# Mutations in a minibinder against host attachment protein

The target was host attachment protein from Alphaproteobacteria: MTERPKLPHEGMVLVSDGRKALLLRNAGNEIDWNLTVDKVLEVPDNPPTAEQGTDKPGRAFASDGARSAVGQTDWHDLAEASFAGDVAKAFEQAAAQAKAVIVVAPPRTLAELRRQFSPPFKARIVAEVDKDLTRHPVHDIEKHLRAEP

The starting minibinder was: LEALRLRLLKEIVREVDLSGMSKEEKVRVLAKRLKYRLDGVIWEKYKDDHSEYLRQQIELQKEYPEIRRFVRRYVEEVGLN

This is the structural model for those sequences.
């Protein structure tokens, strides 16, 4: 029942929160991990001019009332939800050949990522860790994940 | 930079039990420990600027083949069995 996660050579780790994601790749093996940064994704601090183009007409937004239901102070929450979708797509693409993956994110982000991943991809998740480790050095992230039973 | 790598490597060699390891295992273990130490140096220098930490960490990863060759040379010159 209880097994320690195994992360083979080229296995991947997603470390994310609502604003930043680190896509890590194991250049080592199951015994001697060597996590390397494959990609970094971030929510921009400044609204880029391209965000004005997201006002295009259409039903790309959820319900017709979604914008009016969010209130002025909740636009950060919308950006974070969109970010989780972008992260999930990028991670599933980057990890397309990985035999095993680990997902590290706080519960809200983890739940959204889980909604976005395809069922075959979810079968490759060998561990989920509900922590925000995005602001840690890579060697500490590696040590933390190896220490989990 | 090479002086730092050498200093850290010498410290690691004093701390790690390498007995029973092949040359390739010694190189692998020492290079990984050196990478960890260098990651820590970068972290302490840039912990108030996480984007710069990540840029420097990515550069460290690009340098890892050179670091591994540096460690191999050290092992061969000092630890010849």
């Amino acid at each position: 029942m209880t097994e320690r996660p195994k992360l083979p050579h080229e296995g991947m780790v997603l470390v994310s929160d609502g604003r930043k994601a680190l896509l890590l790749r194991n250049a080592g093996n199951e015994i001697d991990w060597n996590l390397t940064v494959d990609k970094v994704l971030e929510v921009p601090d400044n609204p880029p001019t391209a965000e004005q183009g997201t006002d295009k007409p259409g039903r790309a937004f959820a319900s017709d009332g979604a914008r009016s239901a969010v209130g002025q102070t909740d636009w950060h929450d919308l950006a974070e939800a969109s970010f989780a979708g972008d992260v999930a797509k990028a991670f599933e693409q980057a990890a397309a050949q990985a035999k095993a993956v680990i997902v590290v994110a706080p519960p809200r982000t983890l739940a959204e990522l889980r909604r976005q991943f395809s069922p075959p991809f979810k079968a490759r998740i060998v561990a989920e860790v509900d922590k925000d480790l995005t602001r840690h050095p890579v060697h500490d992230i590696e040590k933390h994940l190896r220490a989990e039973p | 930079l090479e002086a730092l790598r050498l200093r850290l490597l010498k410290e690691i060699v004093r701390e790690v039990d390498l007995s029973g390891m092949s040359k390739e295992e010694k190189v692998r273990v020492l290079a990984k420990r050196l990478k960890y130490r260098l990651d820590g140096v970068i972290w302490e220098k840039y912990k108030d600027d996480h984007s710069e930490y990540l840029r420097q960490q990515i550069e460290l990863q690009k340098e890892y083949p050179e670091i591994r060759r540096f460690v191999r040379r050290y092992v061969e010159e000092v630890g010849l069995n």

Every structure and every effect on binding described here was a computer prediction, and none was measured.

1. The L54K change was predicted to hurt binding badly compared with the template, meaning the best design so far, which at this point was the starting one. Leu54, on the binder's third helix, had rested against the target's Leu22 and Val40. With lysine there, the binder could not be placed reliably. The likely reason was that a charged side chain suited this greasy patch poorly.

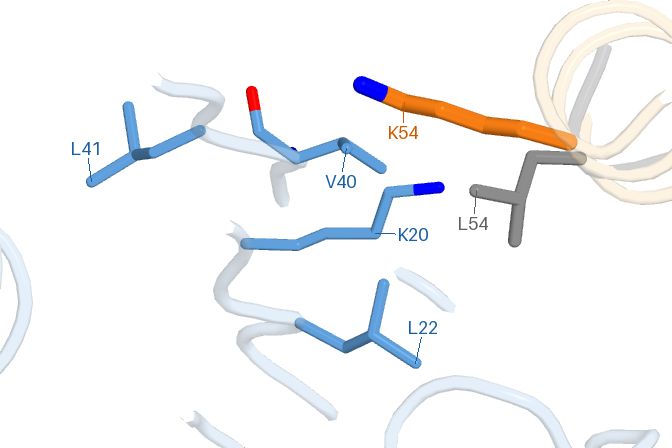
L54K laid onto the earlier design's pose, with the old side chain gray, the new one orange, and target residues Lys20, Leu22, Val40 and Leu41 blue. Here and below, any dashes link polar atoms that lie close in one sampled model; the text goes by what most predictions agree on, which may be fewer bonds.

2. Applied to this binder, K35F was predicted to be detrimental to binding. Lys35, on the second helix, had hydrogen-bonded to the target's Asn34 and the backbone of its Leu35. A phenylalanine side chain cannot donate such bonds, and this one found no lasting contact in exchange. The binder's Asp39 also lost its bond to the backbone of target Val138.

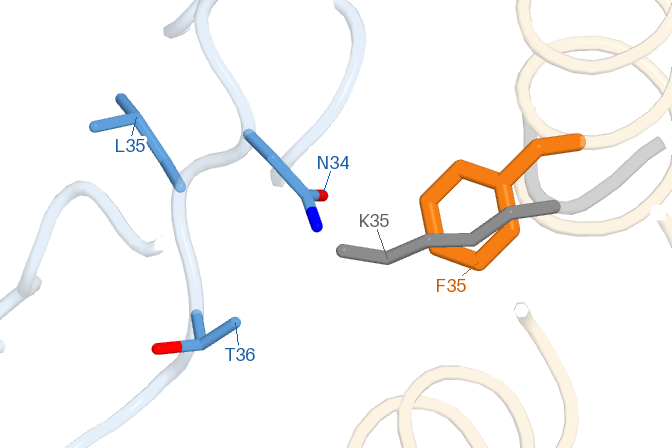
K35F beside target residues Asn34, Leu35 and Thr36.

3. The binder bearing D39L fell far short of the template in predicted binding. Asp39, on the second helix, had lain against the target's His139, hydrogen-bonding to that residue and to the backbone of both Val138 and His139. Leucine is similar in size but has no polar tip, so it presumably forfeited those bonds, although the variant gave no trustworthy structure to inspect.

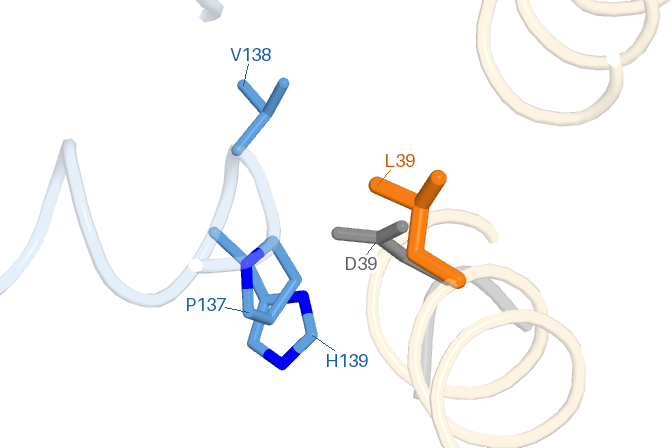
D39L with target residues Pro137, Val138 and His139.

4. I58A: a worse binder, by prediction. Ile58, on the third helix, had leaned on the target's Val37. Alanine keeps only a methyl group, which was probably too short to maintain that hydrophobic contact. The variant's position on the target remained uncertain, and the template kept its isoleucine.

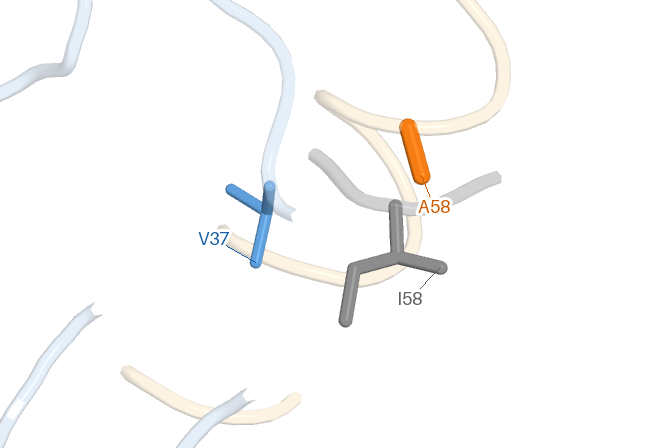
I58A next to target residue Val37.

5. W43I likely made the binder much looser than the template. From the second helix, Trp43 had spread its broad ring across the target's Arg135, His136 and Pro137. No dependable binding arrangement emerged with isoleucine. Since both residues are hydrophobic, the result suggested that this loop called for a large, flat surface, which a small branched side chain could not supply.

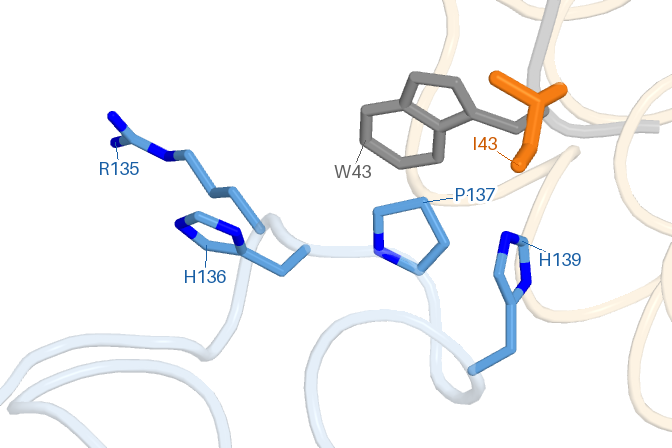
W43I with target residues Arg135, His136, Pro137 and His139.

6. The short version for S51D: likely better binding. Ser51, on the third helix, had only grazed the target's Glu42. Aspartate formed a salt bridge with the target's Lys20, while also bringing a negative charge close to Glu42. The attraction apparently outweighed the repulsion, and this variant became the template.

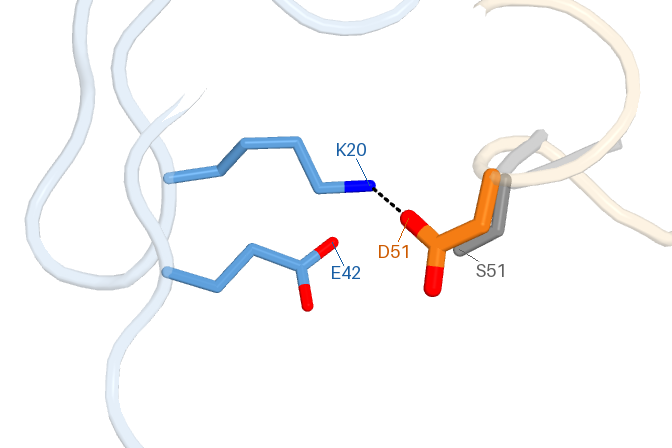
S51D with target residues Lys20 and Glu42.

7. The D39H change hurt predicted binding severely. Where aspartate had bonded to the target's Val138 and His139, histidine merely brushed His139. The losses ran along the second helix: binder Lys32 gave up its bond to the backbone of target Trp33 and its salt bridge with target Glu142, and binder Lys35 let go of target Asn34. Asp39 therefore seemed to help seat the whole helix.

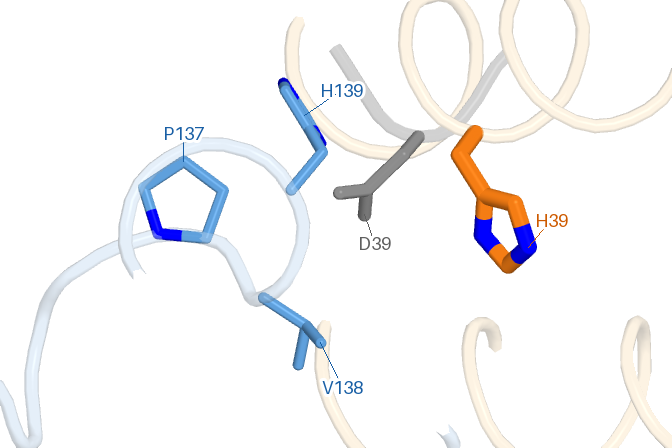
D39H beside target residues Pro137, Val138 and His139.

8. Applied to the template, Y36D was predicted to be highly beneficial for binding. Tyr36, on the second helix, had packed against the target's His139, Glu142 and Lys143 and hydrogen-bonded to Glu142. Aspartate kept only the His139 packing and sat near the like charge of Glu142. Meanwhile, binder Lys32 settled against target Asn34 but lost a salt bridge to target Asp32 and a bond to the backbone of target Trp33. These contacts did not explain so large a gain. Asp36 joined Asp51 in the template.

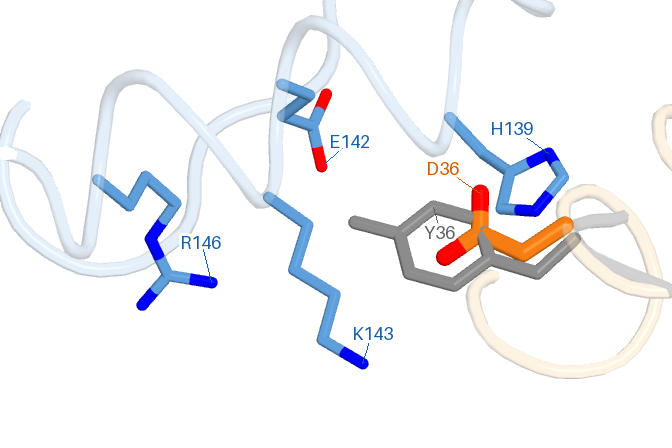
Y36D with target residues His139, Glu142, Lys143 and Arg146.

9. The binder bearing D39E and I58N was computed to underperform the template by a wide margin. Glu39 still bonded to the backbone of the target's Val138 and His139, and it packed against Pro137 and Val138, but it lacked aspartate's bond to the His139 side chain. Asn58 scarcely reached target Val37. Binder His50 also shifted, trading contacts with the target's Lys20, Thr134 and Arg135 for Val40 and Glu42. The longer acid, the lost hydrophobic packing or both could have been responsible.

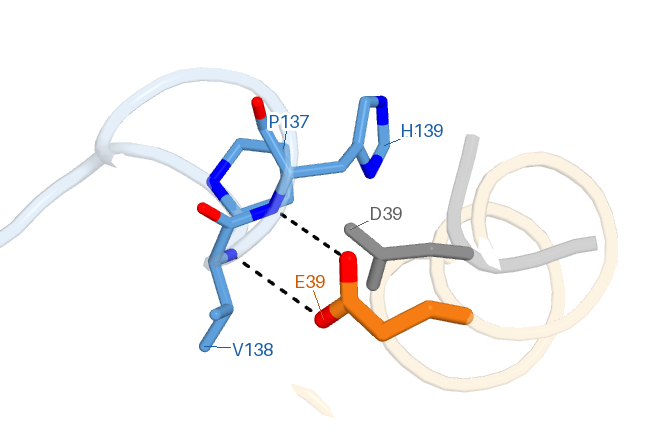
D39E with target residues Pro137, Val138 and His139.

10. Y53F with Q61R, both on the third helix: a worse binder in the prediction. Tyr53 had packed against target Pro137 and bonded to the backbone of Val138, whereas phenylalanine, lacking the hydroxyl, only skimmed that loop. Arg61 preserved glutamine's packing against target Thr36 and Val37 but exchanged a bond to the Val37 backbone for a salt bridge with Asp38. Elsewhere, binder Asp39 and Gln57 gained packing, and binder His50 lost its bond to target Lys20. This round could not separate the costs of the two mutations.

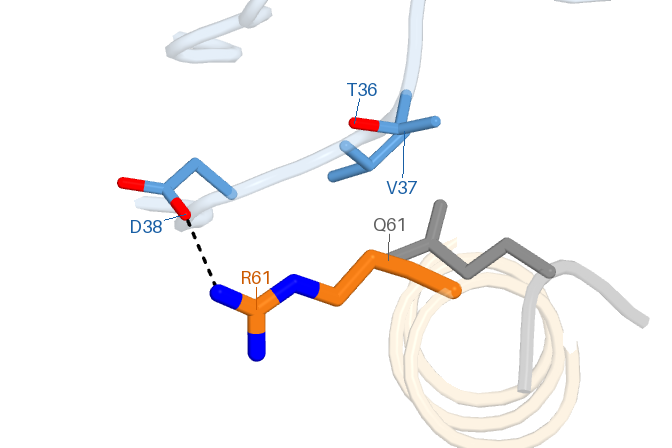
Q61R beside target residues Thr36, Val37 and Asp38.

11. D39H together with G40F likely made the binder far looser than the template. His39 held no stable contact with the target, and its second-helix neighbor Phe40 touched target His139 only faintly, as glycine had. The binder's Lys32 and Lys35 lost contacts with target Asn34, and its Trp43 came away from target Arg135. D39H alone had already been very costly, so it may have accounted for the result, leaving the effect of G40F unknown.

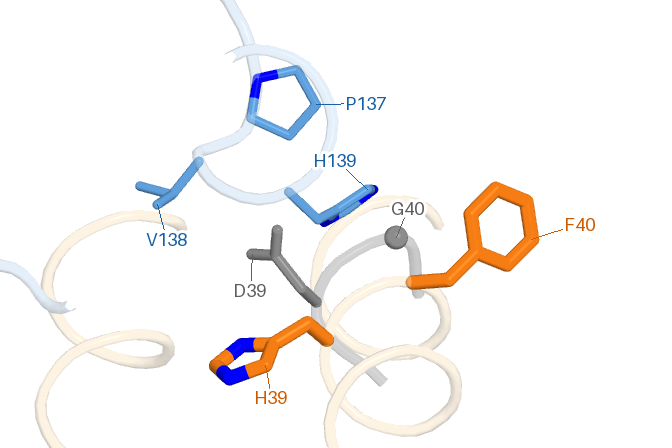
D39H and G40F with target residues Pro137, Val138 and His139.

12. The short version for D51I: likely worse binding. Isoleucine packed against the target's Glu42 and removed the pairing of like charges, but it gave up the salt bridge to Lys20. Binder His50 also slipped off target Arg135. Aspartate had now beaten both a small polar residue and a hydrophobic one, which supported the salt bridge as the source of its advantage.

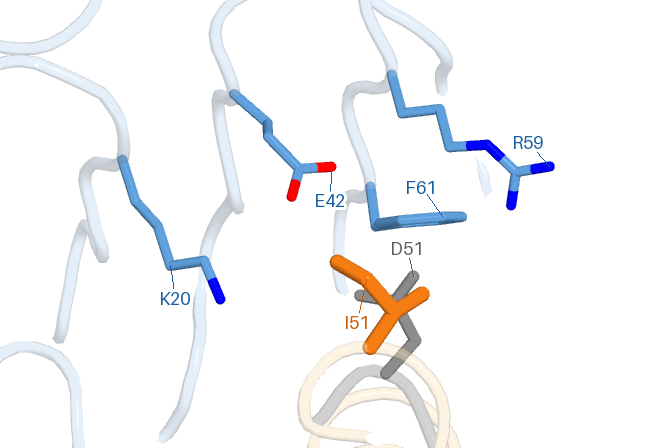
D51I with target residues Lys20, Glu42, Arg59 and Phe61.

13. The combined L1S and Q57F change was predicted to help binding. On the third helix, Gln57 had packed against target Val138, and phenylalanine extended that contact to Val37, bridging two segments far apart in the target's sequence. Binder position 1, in a loop, had no persistent target contact before or after. An aromatic ring against two valines was thus the more plausible cause, though neither mutation was tried alone. Both were carried into the template.

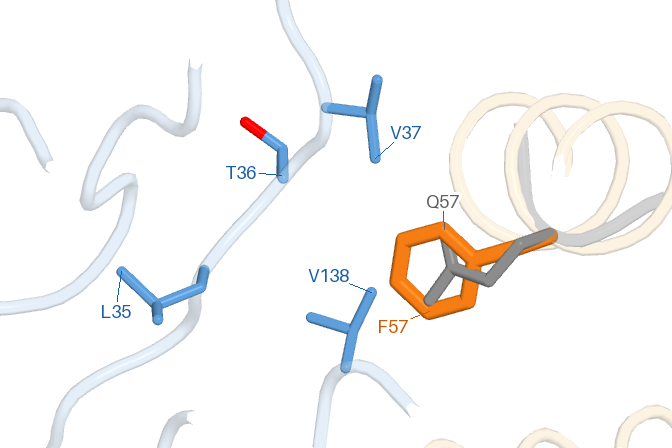
Q57F with target residues Leu35, Thr36, Val37 and Val138.

14. Applied to this template, Y53E was predicted to be strongly detrimental. Glutamate made only glancing contact with target Pro137 and lacked tyrosine's bond to the Val138 backbone. Other binder residues suffered too: Asp36 left target His139, Asp39 lost its own bond to the Val138 backbone, and Trp43 left target Arg135. Along with round 10, this suggested that tyrosine's ring and hydroxyl worked together.

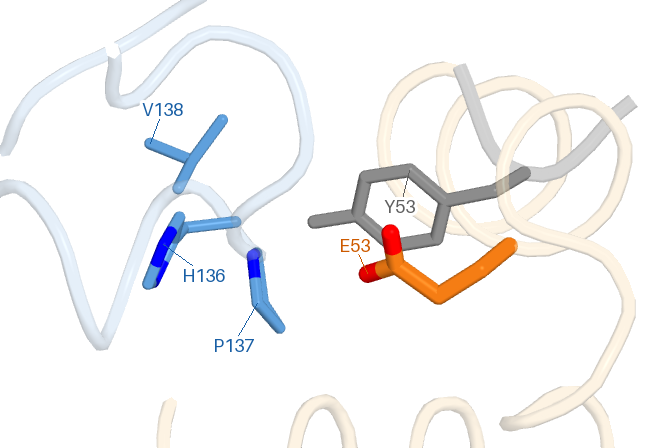
Y53E beside target residues His136, Pro137 and Val138.

15. The binder bearing D39M greatly underperformed the template in modelled binding. Methionine replaced none of aspartate's hydrogen bonds and found no settled contact. Binder Trp43 lost its packing against target Arg135 and His136, as did binder His50 against target Lys20. A flexible nonpolar chain appeared to be no substitute for a short acid facing the target's backbone.

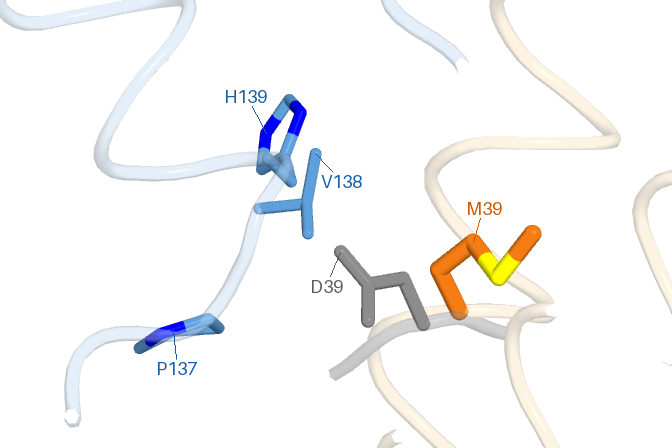
D39M with target residues Pro137, Val138 and His139.

16. W43H with F57K: a predicted loss of binding strength. His43 kept the contact with target Pro137 and bonded to the Arg135 backbone, but covered less of the loop than tryptophan had. Lys57 stayed against target Val138 and lost Val37. Binder Lys35 also lost its bond to the backbone of target Leu35, and binder His50 parted from target Lys20. Either mutation could have contributed, and neither was kept.

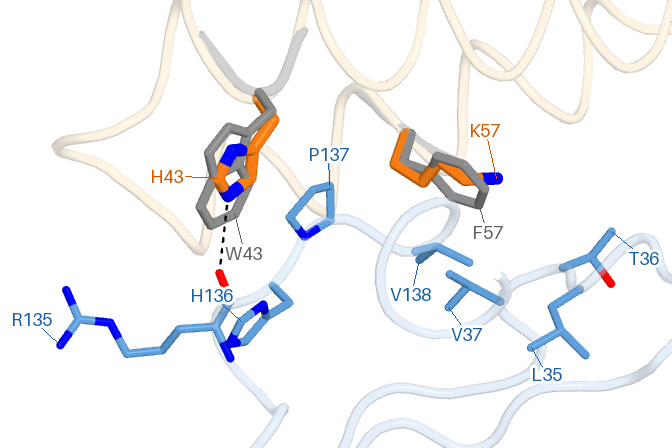
W43H and F57K with target residues Leu35 to Val37 and Arg135 to Val138.

The best design overall came from round 13. It carried L1S, Y36D, S51D and Q57F, had a confidently modelled interface, and was predicted to bind far better than the start.

Its sequence was: SEALRLRLLKEIVREVDLSGMSKEEKVRVLAKRLKDRLDGVIWEKYKDDHDEYLRQFIELQKEYPEIRRFVRRYVEEVGLN

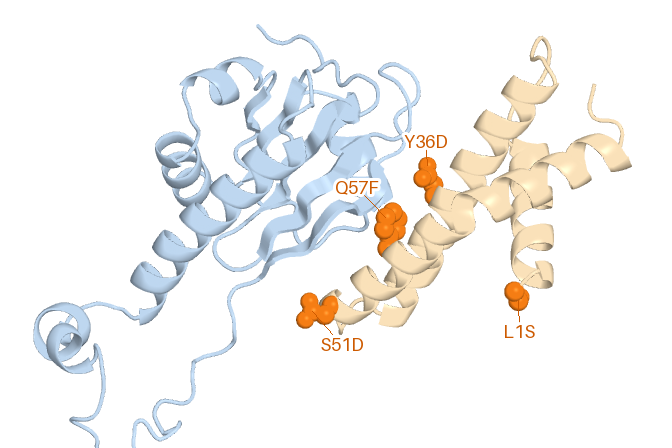
The whole final complex, with the target pale blue, the binder pale orange, and the side chains that differ from the start as orange spheres.

So what did this target want from a binder? Along its stretch from Arg135 to His139, the predictions favored a short acid at binder position 39 to bond with the backbone and His139, a broad aromatic ring at 43, and a tyrosine at 53 that could both pack and hydrogen-bond. Against the target's Leu22, Val37, Val40 and Val138, they favored substantial hydrophobic side chains: the binder's Leu54, Ile58 and, on the evidence of paired mutations, Phe57.

Around that core, they favored polar partners, with binder Lys35 bonding to target Asn34 and Leu35, and binder Asp51 facing target Lys20. Aspartate was much preferred to tyrosine at binder position 36, for reasons that stayed unclear. The binder's Arg28, Lys32, His50 and Gln61 also made contacts in the final interface, but none was mutated on its own.

The predictions argued against replacing binder Asp39, since every variant that did so fared far worse. They also argued against putting a positive charge at position 54, trimming the side chains at 43 or 58, swapping the tyrosine at 53 for an acid, and trading the charged residues at 35 or 51 for hydrophobic ones.